The target is a zinc finger DksA/TraR C4-type domain-containing protein from the Pseudomonas syringae group.

Target sequence: MALMSTEQLLDQTDDEYMNLDQLAFFKDRLEVKAAELRDRLLSSPASCEIERHPDEADLASDEENRAVAASMIERNRQTLSHVLKALEILALGDYGFCQETGEAIGLQRLLLVPESLYSVESMRVLEAKGMHQRRVV

Starting binder sequence: MSLIQYLEMKAQRLEDEINTLLKERRKFKAEAREMPLGLGEKAEAQAIIDQYIDQIMAIFIIFVATEAELDEAKAAYRAATGLPPEYAQ

Co-folded model of the target and the binder:
Amino acid sequence: MALMSTEQLLDQTDDEYMNLDQLAFFKDRLEVKAAELRDRLLSSPASCEIERHPDEADLASDEENRAVAASMIERNRQTLSHVLKALEILALGDYGFCQETGEAIGLQRLLLVPESLYSVESMRVLEAKGMHQRRVV
Amino acid sequence: MSLIQYLEMKAQRLEDEINTLLKERRKFKAEAREMPLGLGEKAEAQAIIDQYIDQIMAIFIIFVATEAELDEAKAAYRAATGLPPEYAQ
């Protein structure tokens, strides 16, 4: 089964939303993204610092580099976790629908952030607990 | 009918069936979500949802095998004729 292009995907009707062809399209994107994130985690600066020989002048710089690397590693790990969860939901046939409301997430959002499990509106509500977030309506 | 044509028709039928089942399962889930269900009724609804998943997976296994057979048939046609498989009739 050949994967369709992004242009072919966007030409499909609403009746075709998350049919087998669209699920295959996003499965491939998620798998590519997961592989990319795994590679980044394996080649992270923290994992490559074994060969460094510290001296006192370099210790402050090394601490800054470790802090940046740790932040990048955590961000990549969180994204990978979300990608793997999206693949799980895809296998159940529920991908592309908001896990809170059941509404379609939409192709445009999923093309940008394929690991999304919630509509933009649901994400705003979940993230804004205790914060009032009224933006353009 | 050529082998390629037969496999293309079979693959299309299997894909159509999967897409129908995906839509039916989603419709059933949406309807169940809107109903005030007790614990026993929720368990029954989940069993129906799981039956859809099982049926979709069973058909998908056959679909993947059919697609692999189709790829083999196309490669054999290309090797025998030097032509793209779209010329097979």

All structures and effects described here are computed predictions of the binding interface, not measurements.

The thing to know about Q51E is that it is predicted to leave the interaction with the target essentially alone. The binder's Gln51, in helix 2, has no steady contact with the target, and neither does the glutamate, so the added charge has no evident partner. Elsewhere, the binder's Phe63 stops packing against the target's Met1, at no apparent cost. The starting design remains the running best.

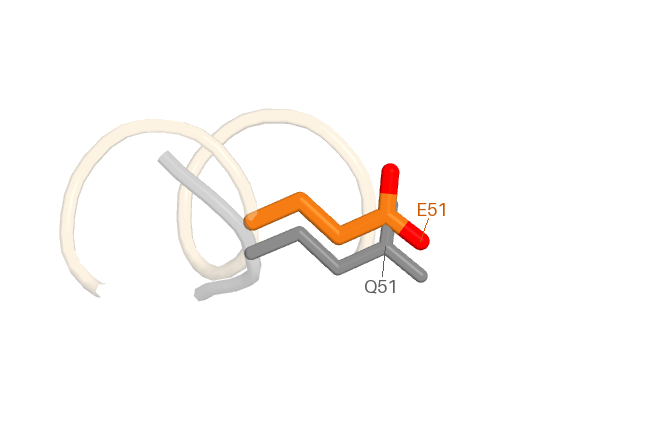
Q51E is shown with the old side chain in gray and the new one in orange; target residues, blue in these close-ups, are too distant to be drawn here. Each close-up shows one of several predicted models, with close polar atoms joined by dashes; the text goes by what most predictions agree on, which may be fewer bonds.

It is through N19Y and R25M, both in helix 1, that the binder is next modified, and its predicted affinity falls sharply. The binder's Asn19 normally rests against the target's Asn19 and hydrogen-bonds to the backbone of target Leu20. The binder's Arg25 hydrogen-bonds to the backbone of target Leu92 and forms a salt bridge with target Asp94. The mutant cannot be placed on the target with confidence, so its contacts are unknown and neither replacement can be singled out. Both are discarded.

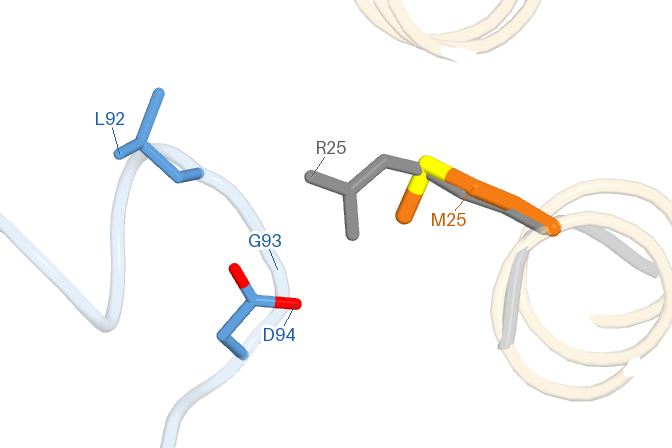
R25M is shown with the mutant laid onto the earlier design's pose, beside target Leu92, Gly93 and Asp94.

The E15K substitution enhances predicted affinity for the target. In helix 1, the binder's Glu15 packs against target Leu20 but holds its negative charge close to that of target Asp21. Lysine keeps the Leu20 contact, packs against Asp21 as well, and forms a salt bridge with it. Turning a repulsion into an attraction is the likely source of the gain. This mutant becomes the running best.

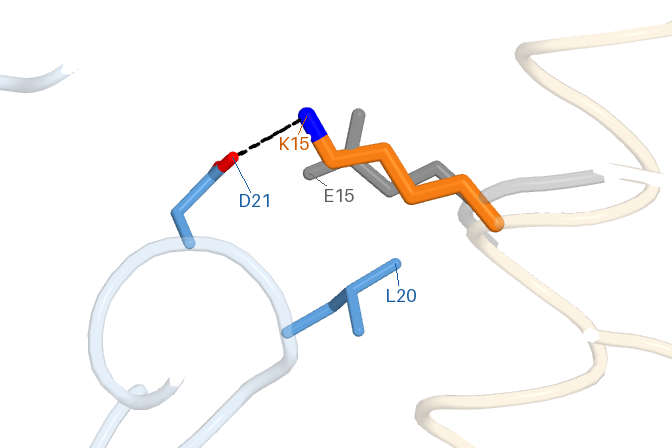
E15K is shown with target Leu20 and Asp21.

The thing to know about R33E is that it greatly weakens the predicted interaction. The binder's Arg33, toward the end of helix 1, hydrogen-bonds to the backbone of Glu100 and Thr101 in a target loop and packs against Thr101. Glutamate holds none of these contacts. It is shorter and cannot donate hydrogen bonds to backbone carbonyls, and its charge may be unwelcome near Glu100. Arg33 stays.

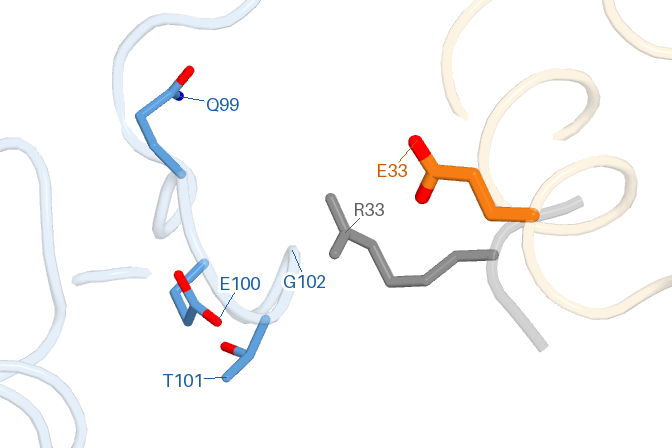
R33E is shown with target Gln99, Glu100, Thr101 and Gly102.

With K15Y and K29H together in helix 1, the binder's modelled affinity falls steeply. Tyr15 still packs against target Leu20 and Asp21, but offers Asp21 a hydrogen bond in place of a salt bridge. The binder's Lys29 had a salt bridge to target Asp94, whereas the shorter, mostly neutral histidine makes no lasting contact. The binder's Lys23 gains a hydrogen bond to the backbone of target Asp15. Lost charge pairing plausibly explains the drop, though this mutant alone cannot apportion it. Neither replacement is kept.

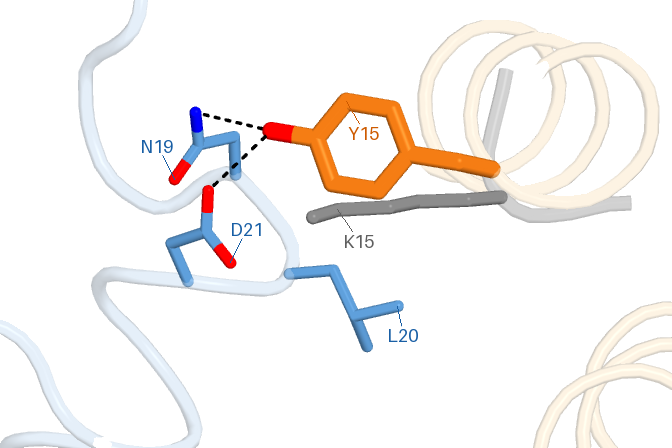
K15Y is shown with target Asn19, Leu20 and Asp21.

The R26L substitution greatly reduces predicted affinity. From helix 1, the binder's Arg26 hydrogen-bonds to the backbone of target Met18 and Gly93 and packs against Met18 and Phe97. Leucine retains only the Phe97 contact. The binder's Leu22 picks up packing against target Asn19, and its Arg25 a hydrogen bond to the Gly93 backbone, but these evidently do not compensate. The position seems to need more reach or hydrogen bonding than leucine offers, and the running best is unchanged.

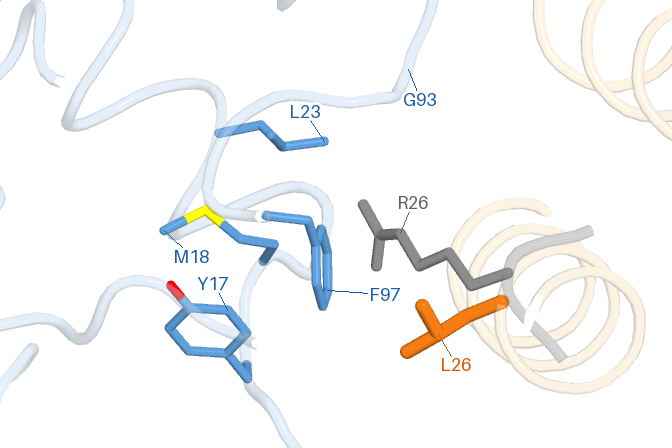
R26L is shown with target Tyr17, Met18, Leu23, Gly93 and Phe97.

The thing to know about the pair R25F and M35P is that it weakens the computed interaction considerably. The binder's Phe25 lies against target Gly93, but cannot supply arginine's hydrogen bond to the Leu92 backbone or its salt bridge to Asp94. Binder position 35, in a loop, makes no steady target contact as methionine or proline. The visible losses are at position 25, although proline could also alter the loop's shape. The mutant is set aside.

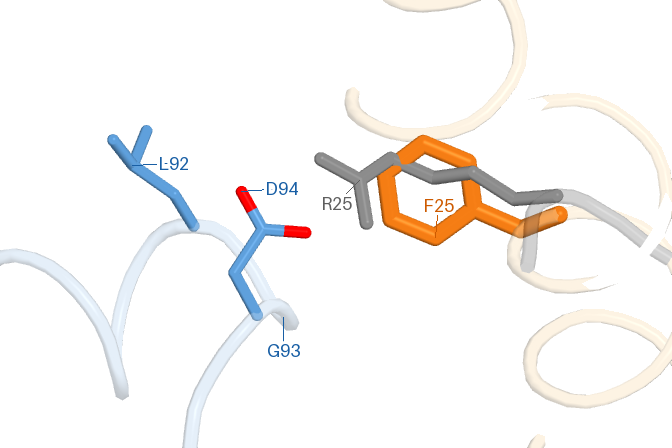
R25F is shown with target Leu92, Gly93 and Asp94.

It is through K23M that the binder changes next, and its predicted affinity falls. The binder's Lys23, in helix 1, forms a salt bridge with target Asp15. Methionine is similarly long and flexible but uncharged, and it finds no steady contact, which suggests that the charge is what makes lysine useful here. Lys23 is retained.

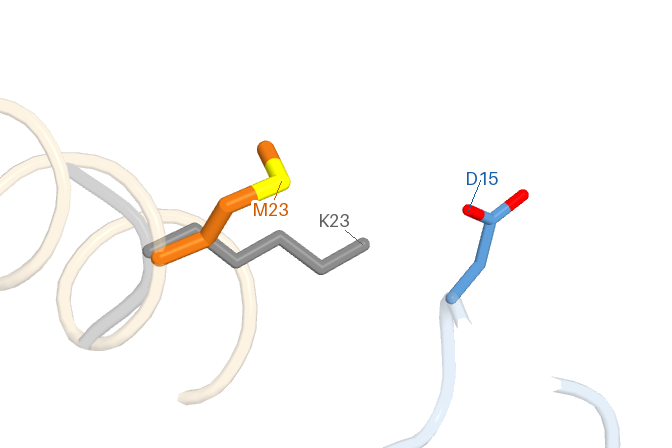
K23M is shown with target Asp15.

The K15Y substitution, now on its own, reduces predicted affinity. As before, the binder's Tyr15 packs against target Leu20 and Asp21 and hydrogen-bonds to Asp21, while its Lys23 gains a hydrogen bond to the target's Asp15 backbone. A neutral hydroxyl appears to be a poorer partner for Asp21 than a positive charge. The loss is smaller than when K29H was included, implying that Lys29 makes its own contribution. Both lysines stay.

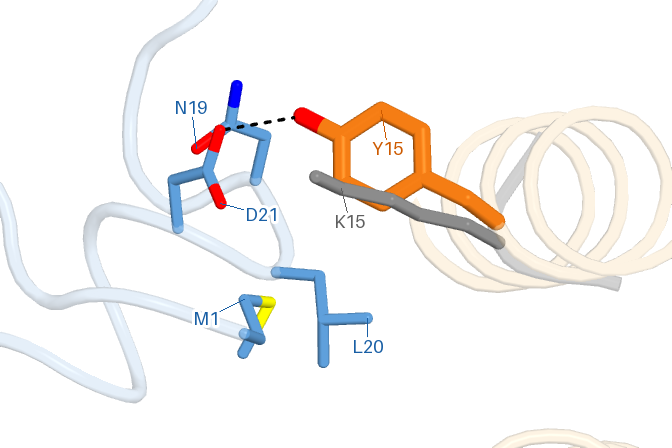
K15Y is shown with target Met1, Asn19, Leu20 and Asp21.

The thing to know about D16N with R25I, both in helix 1, is that the pair is predicted to weaken the interaction greatly. Binder position 16 has no steady target contact before or after. The short, branched Ile25 loses arginine's links to target Leu92 and Asp94 and gains nothing in return. That points toward position 25, though an indirect effect of D16N cannot be excluded. Neither is carried forward.

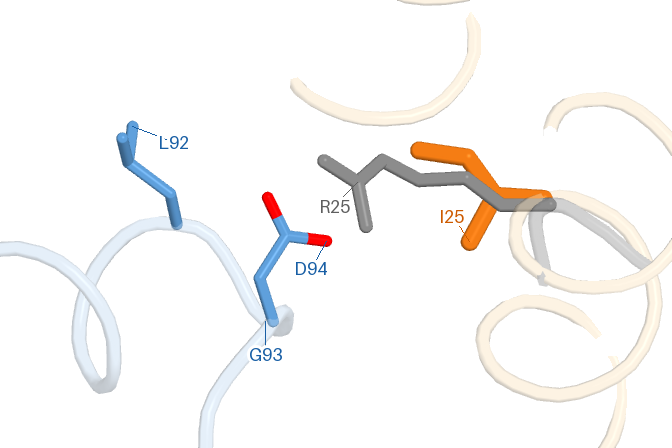
R25I is shown with target Leu92, Gly93 and Asp94.

When the binder is modified through N19A, its predicted affinity drops sharply. As with the earlier mutant containing N19Y, no reliable bound arrangement emerges, but this time a single replacement is responsible. Alanine lacks the amide with which the binder's Asn19 hydrogen-bonds to the backbone of target Leu20, and offers less surface to target Asn19. These contacts may help fix helix 1 in place, so a small polar residue can matter a great deal. Asn19 stays.

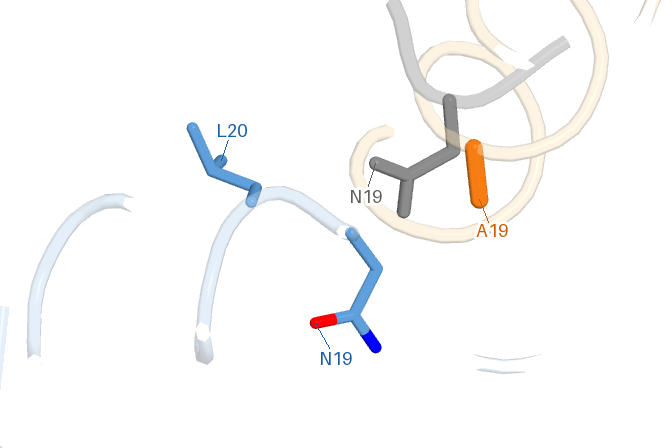
N19A is shown with target Asn19 and Leu20.

The K23H substitution reduces computed affinity. The binder's salt bridge to target Asp15 disappears, and histidine forms no stable contact in its place. Since polar histidine and nonpolar methionine both fall short, position 23 probably needs a dependable positive charge on a long side chain. The running best keeps its lysine.

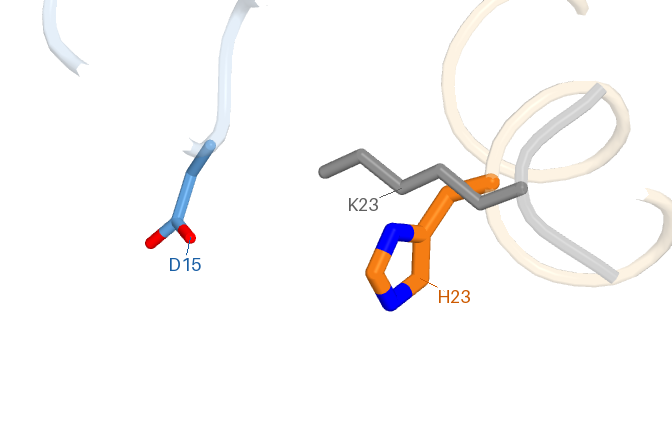
K23H is shown with target Asp15.

The thing to know about F60L is that it leaves the predicted interaction about the same. The binder's Phe60, in helix 2, packs against target Leu20, and leucine does too. The binder also gains packing from Leu22 to target Asn19 and a hydrogen bond from Lys23 to the target's Asp15 backbone. Hydrophobic contact seems sufficient at position 60, with no need for a ring. With no clear gain, Phe60 remains.

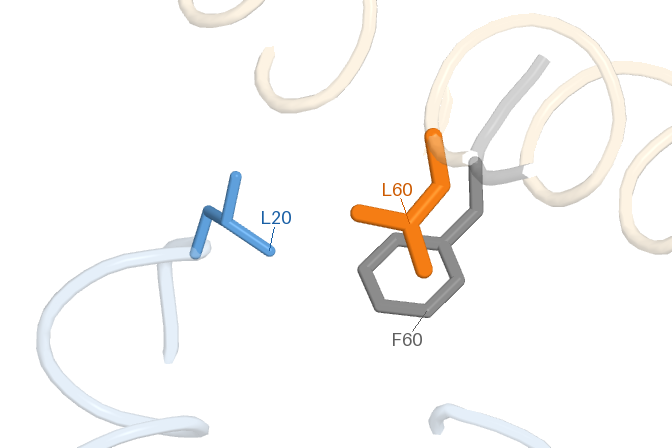
F60L is shown with target Leu20.

It is through R25M and Y87K that the binder is modified here, and its modelled affinity falls a long way. The binder's Met25 only grazes target Leu92 and Gly93, with neither the hydrogen bond nor the Asp94 salt bridge. Position 87, in a loop near the binder's C-terminus, has no steady target contact either way. Arg25 has not been replaced alone, but large losses with differing companion replacements make it the likely common cause. This mutant is dropped.

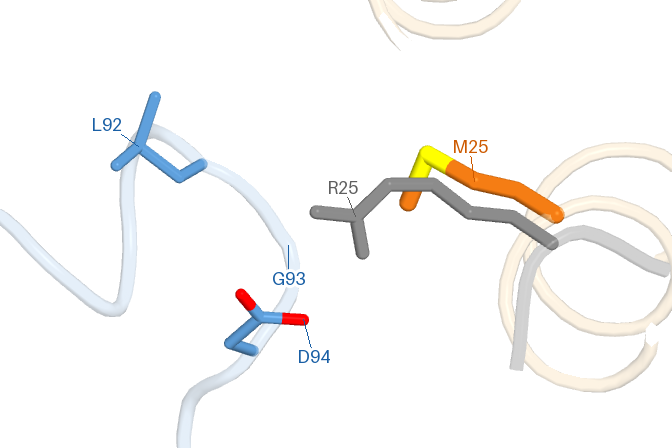
R25M is shown with target Leu92, Gly93 and Asp94.

The E67L substitution is roughly neutral with respect to predicted affinity. In the running best, the binder's Glu67 in helix 2 only brushes target Met1, whereas leucine packs against it. The added contact brings no clear benefit, perhaps because the end of the target chain is a loose surface to hold. Glu67 is kept.

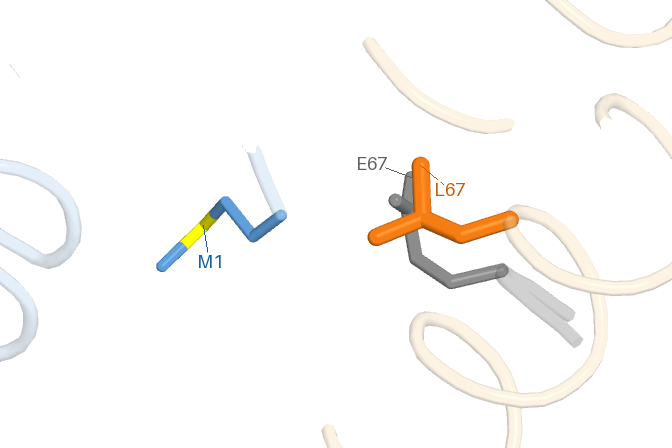
E67L is shown with target Met1.

The thing to know about R26Y is that it strengthens the predicted interaction. The binder's Tyr26 preserves the hydrogen bond to the target's Met18 backbone and the packing against Met18 and Phe97. It gives up the bond to the Gly93 backbone, which the binder's Arg25 now supplies. The binder's Leu22 and Arg33 also gain packing against target Asn19 and Gly102, respectively. A rigid ring tipped with a hydroxyl plausibly suits these hydrophobic neighbors while still making the Met18 bond that leucine could not. This mutant becomes the running best.

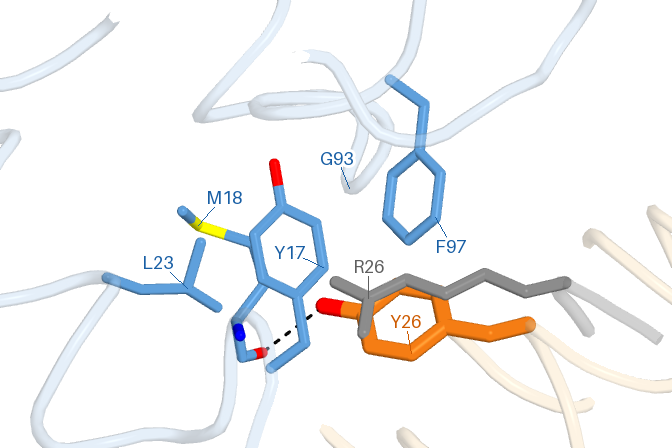
R26Y is shown with target Tyr17, Met18, Leu23, Gly93 and Phe97.

With L39E and I53W, both in helix 2, the binder's predicted affinity rises. Binder position 39 has no steady target contact as either residue. Ile53 only skims target Leu92 and Gly93, whereas tryptophan packs against Ala91, Leu92 and Gly93 and hydrogen-bonds to the Ala91 backbone. The binder's Glu67 also gains a hydrogen bond to the target's Met1 backbone. The large indole, with its NH donor, is the likelier source of the gain, but the replacements are not tested separately. Both enter the running best.

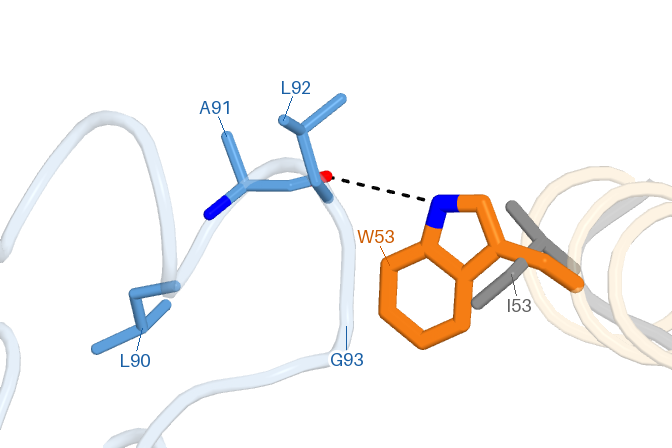
I53W is shown with target Leu90, Ala91, Leu92 and Gly93.

The Y26K and W53L substitutions together greatly reduce predicted affinity. The binder's Lys26 packs against target Phe97 but loses both the packing and the hydrogen bond with Met18. Its Leu53 keeps contact with target Leu92 but loses Ala91 and Gly93. Each site gives up a broad ring and a bond to the target backbone, so either or both could account for the loss. Neither replacement is adopted.

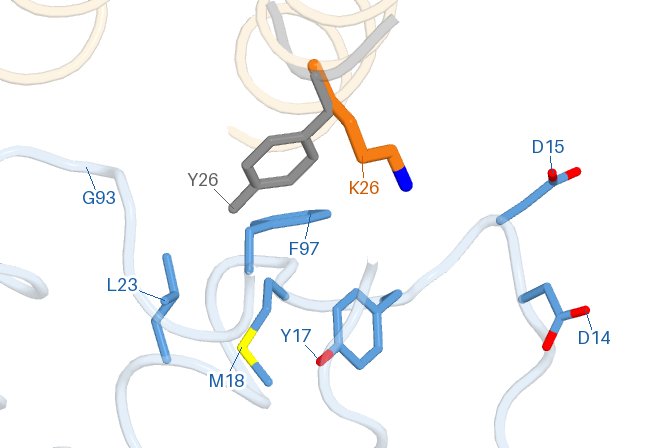
Y26K is shown with target Asp14, Asp15, Tyr17, Met18, Leu23, Gly93 and Phe97.

The best design overall carries E15K, R26Y, L39E and I53W. It is predicted to bind far better than the starting design, and its interface is modelled with confidence.

Final binder sequence: MSLIQYLEMKAQRLKDEINTLLKERYKFKAEAREMPLGEGEKAEAQAIIDQYWDQIMAIFIIFVATEAELDEAKAAYRAATGLPPEYAQ

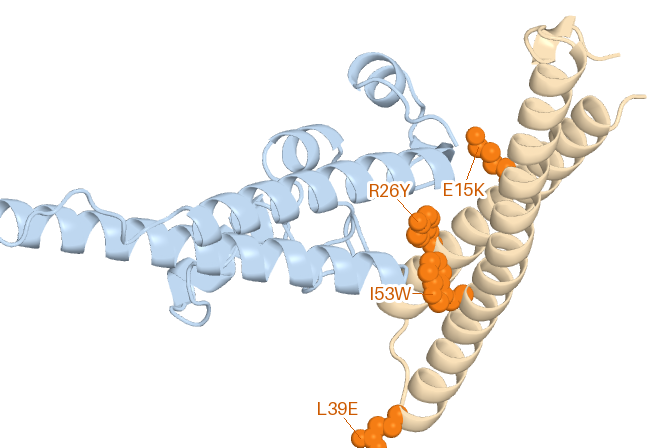
The final complex is shown with the target in pale blue, the binder in pale orange and the side chains that differ from the start as orange spheres.

Against this target, the predictions favor long, positively charged side chains on helix 1 facing the target's aspartates: Lys15 for Asp21, and Lys29 and probably Arg25 for Asp94. They also favor Lys23, although its salt bridge to target Asp15 is not among the final model's contacts. Bonds to the target backbone appear just as important, with the binder's Asn19 reaching Leu20, Arg25 reaching Leu92 and Gly93, and Arg33 reaching Thr101.

Where the target presents backbone beside hydrophobic surface, the models prefer aromatic residues that can also donate a hydrogen bond: the binder's Tyr26 against Met18 and Phe97 and, less certainly, its Trp53 against Ala91 to Gly93. The binder's Ile18, Phe60 and Phe63 cover target Leu20, while its Leu22 rests on target Asn19 and Leu23. Binder positions 51, 60 and 67 tolerate the replacements tried. The predictions argue against acidic residues at binder positions 15 and 33, removing the positive charges that face the aspartates, losing the amide at 19, and any side chain at 26 that lets go of target Met18.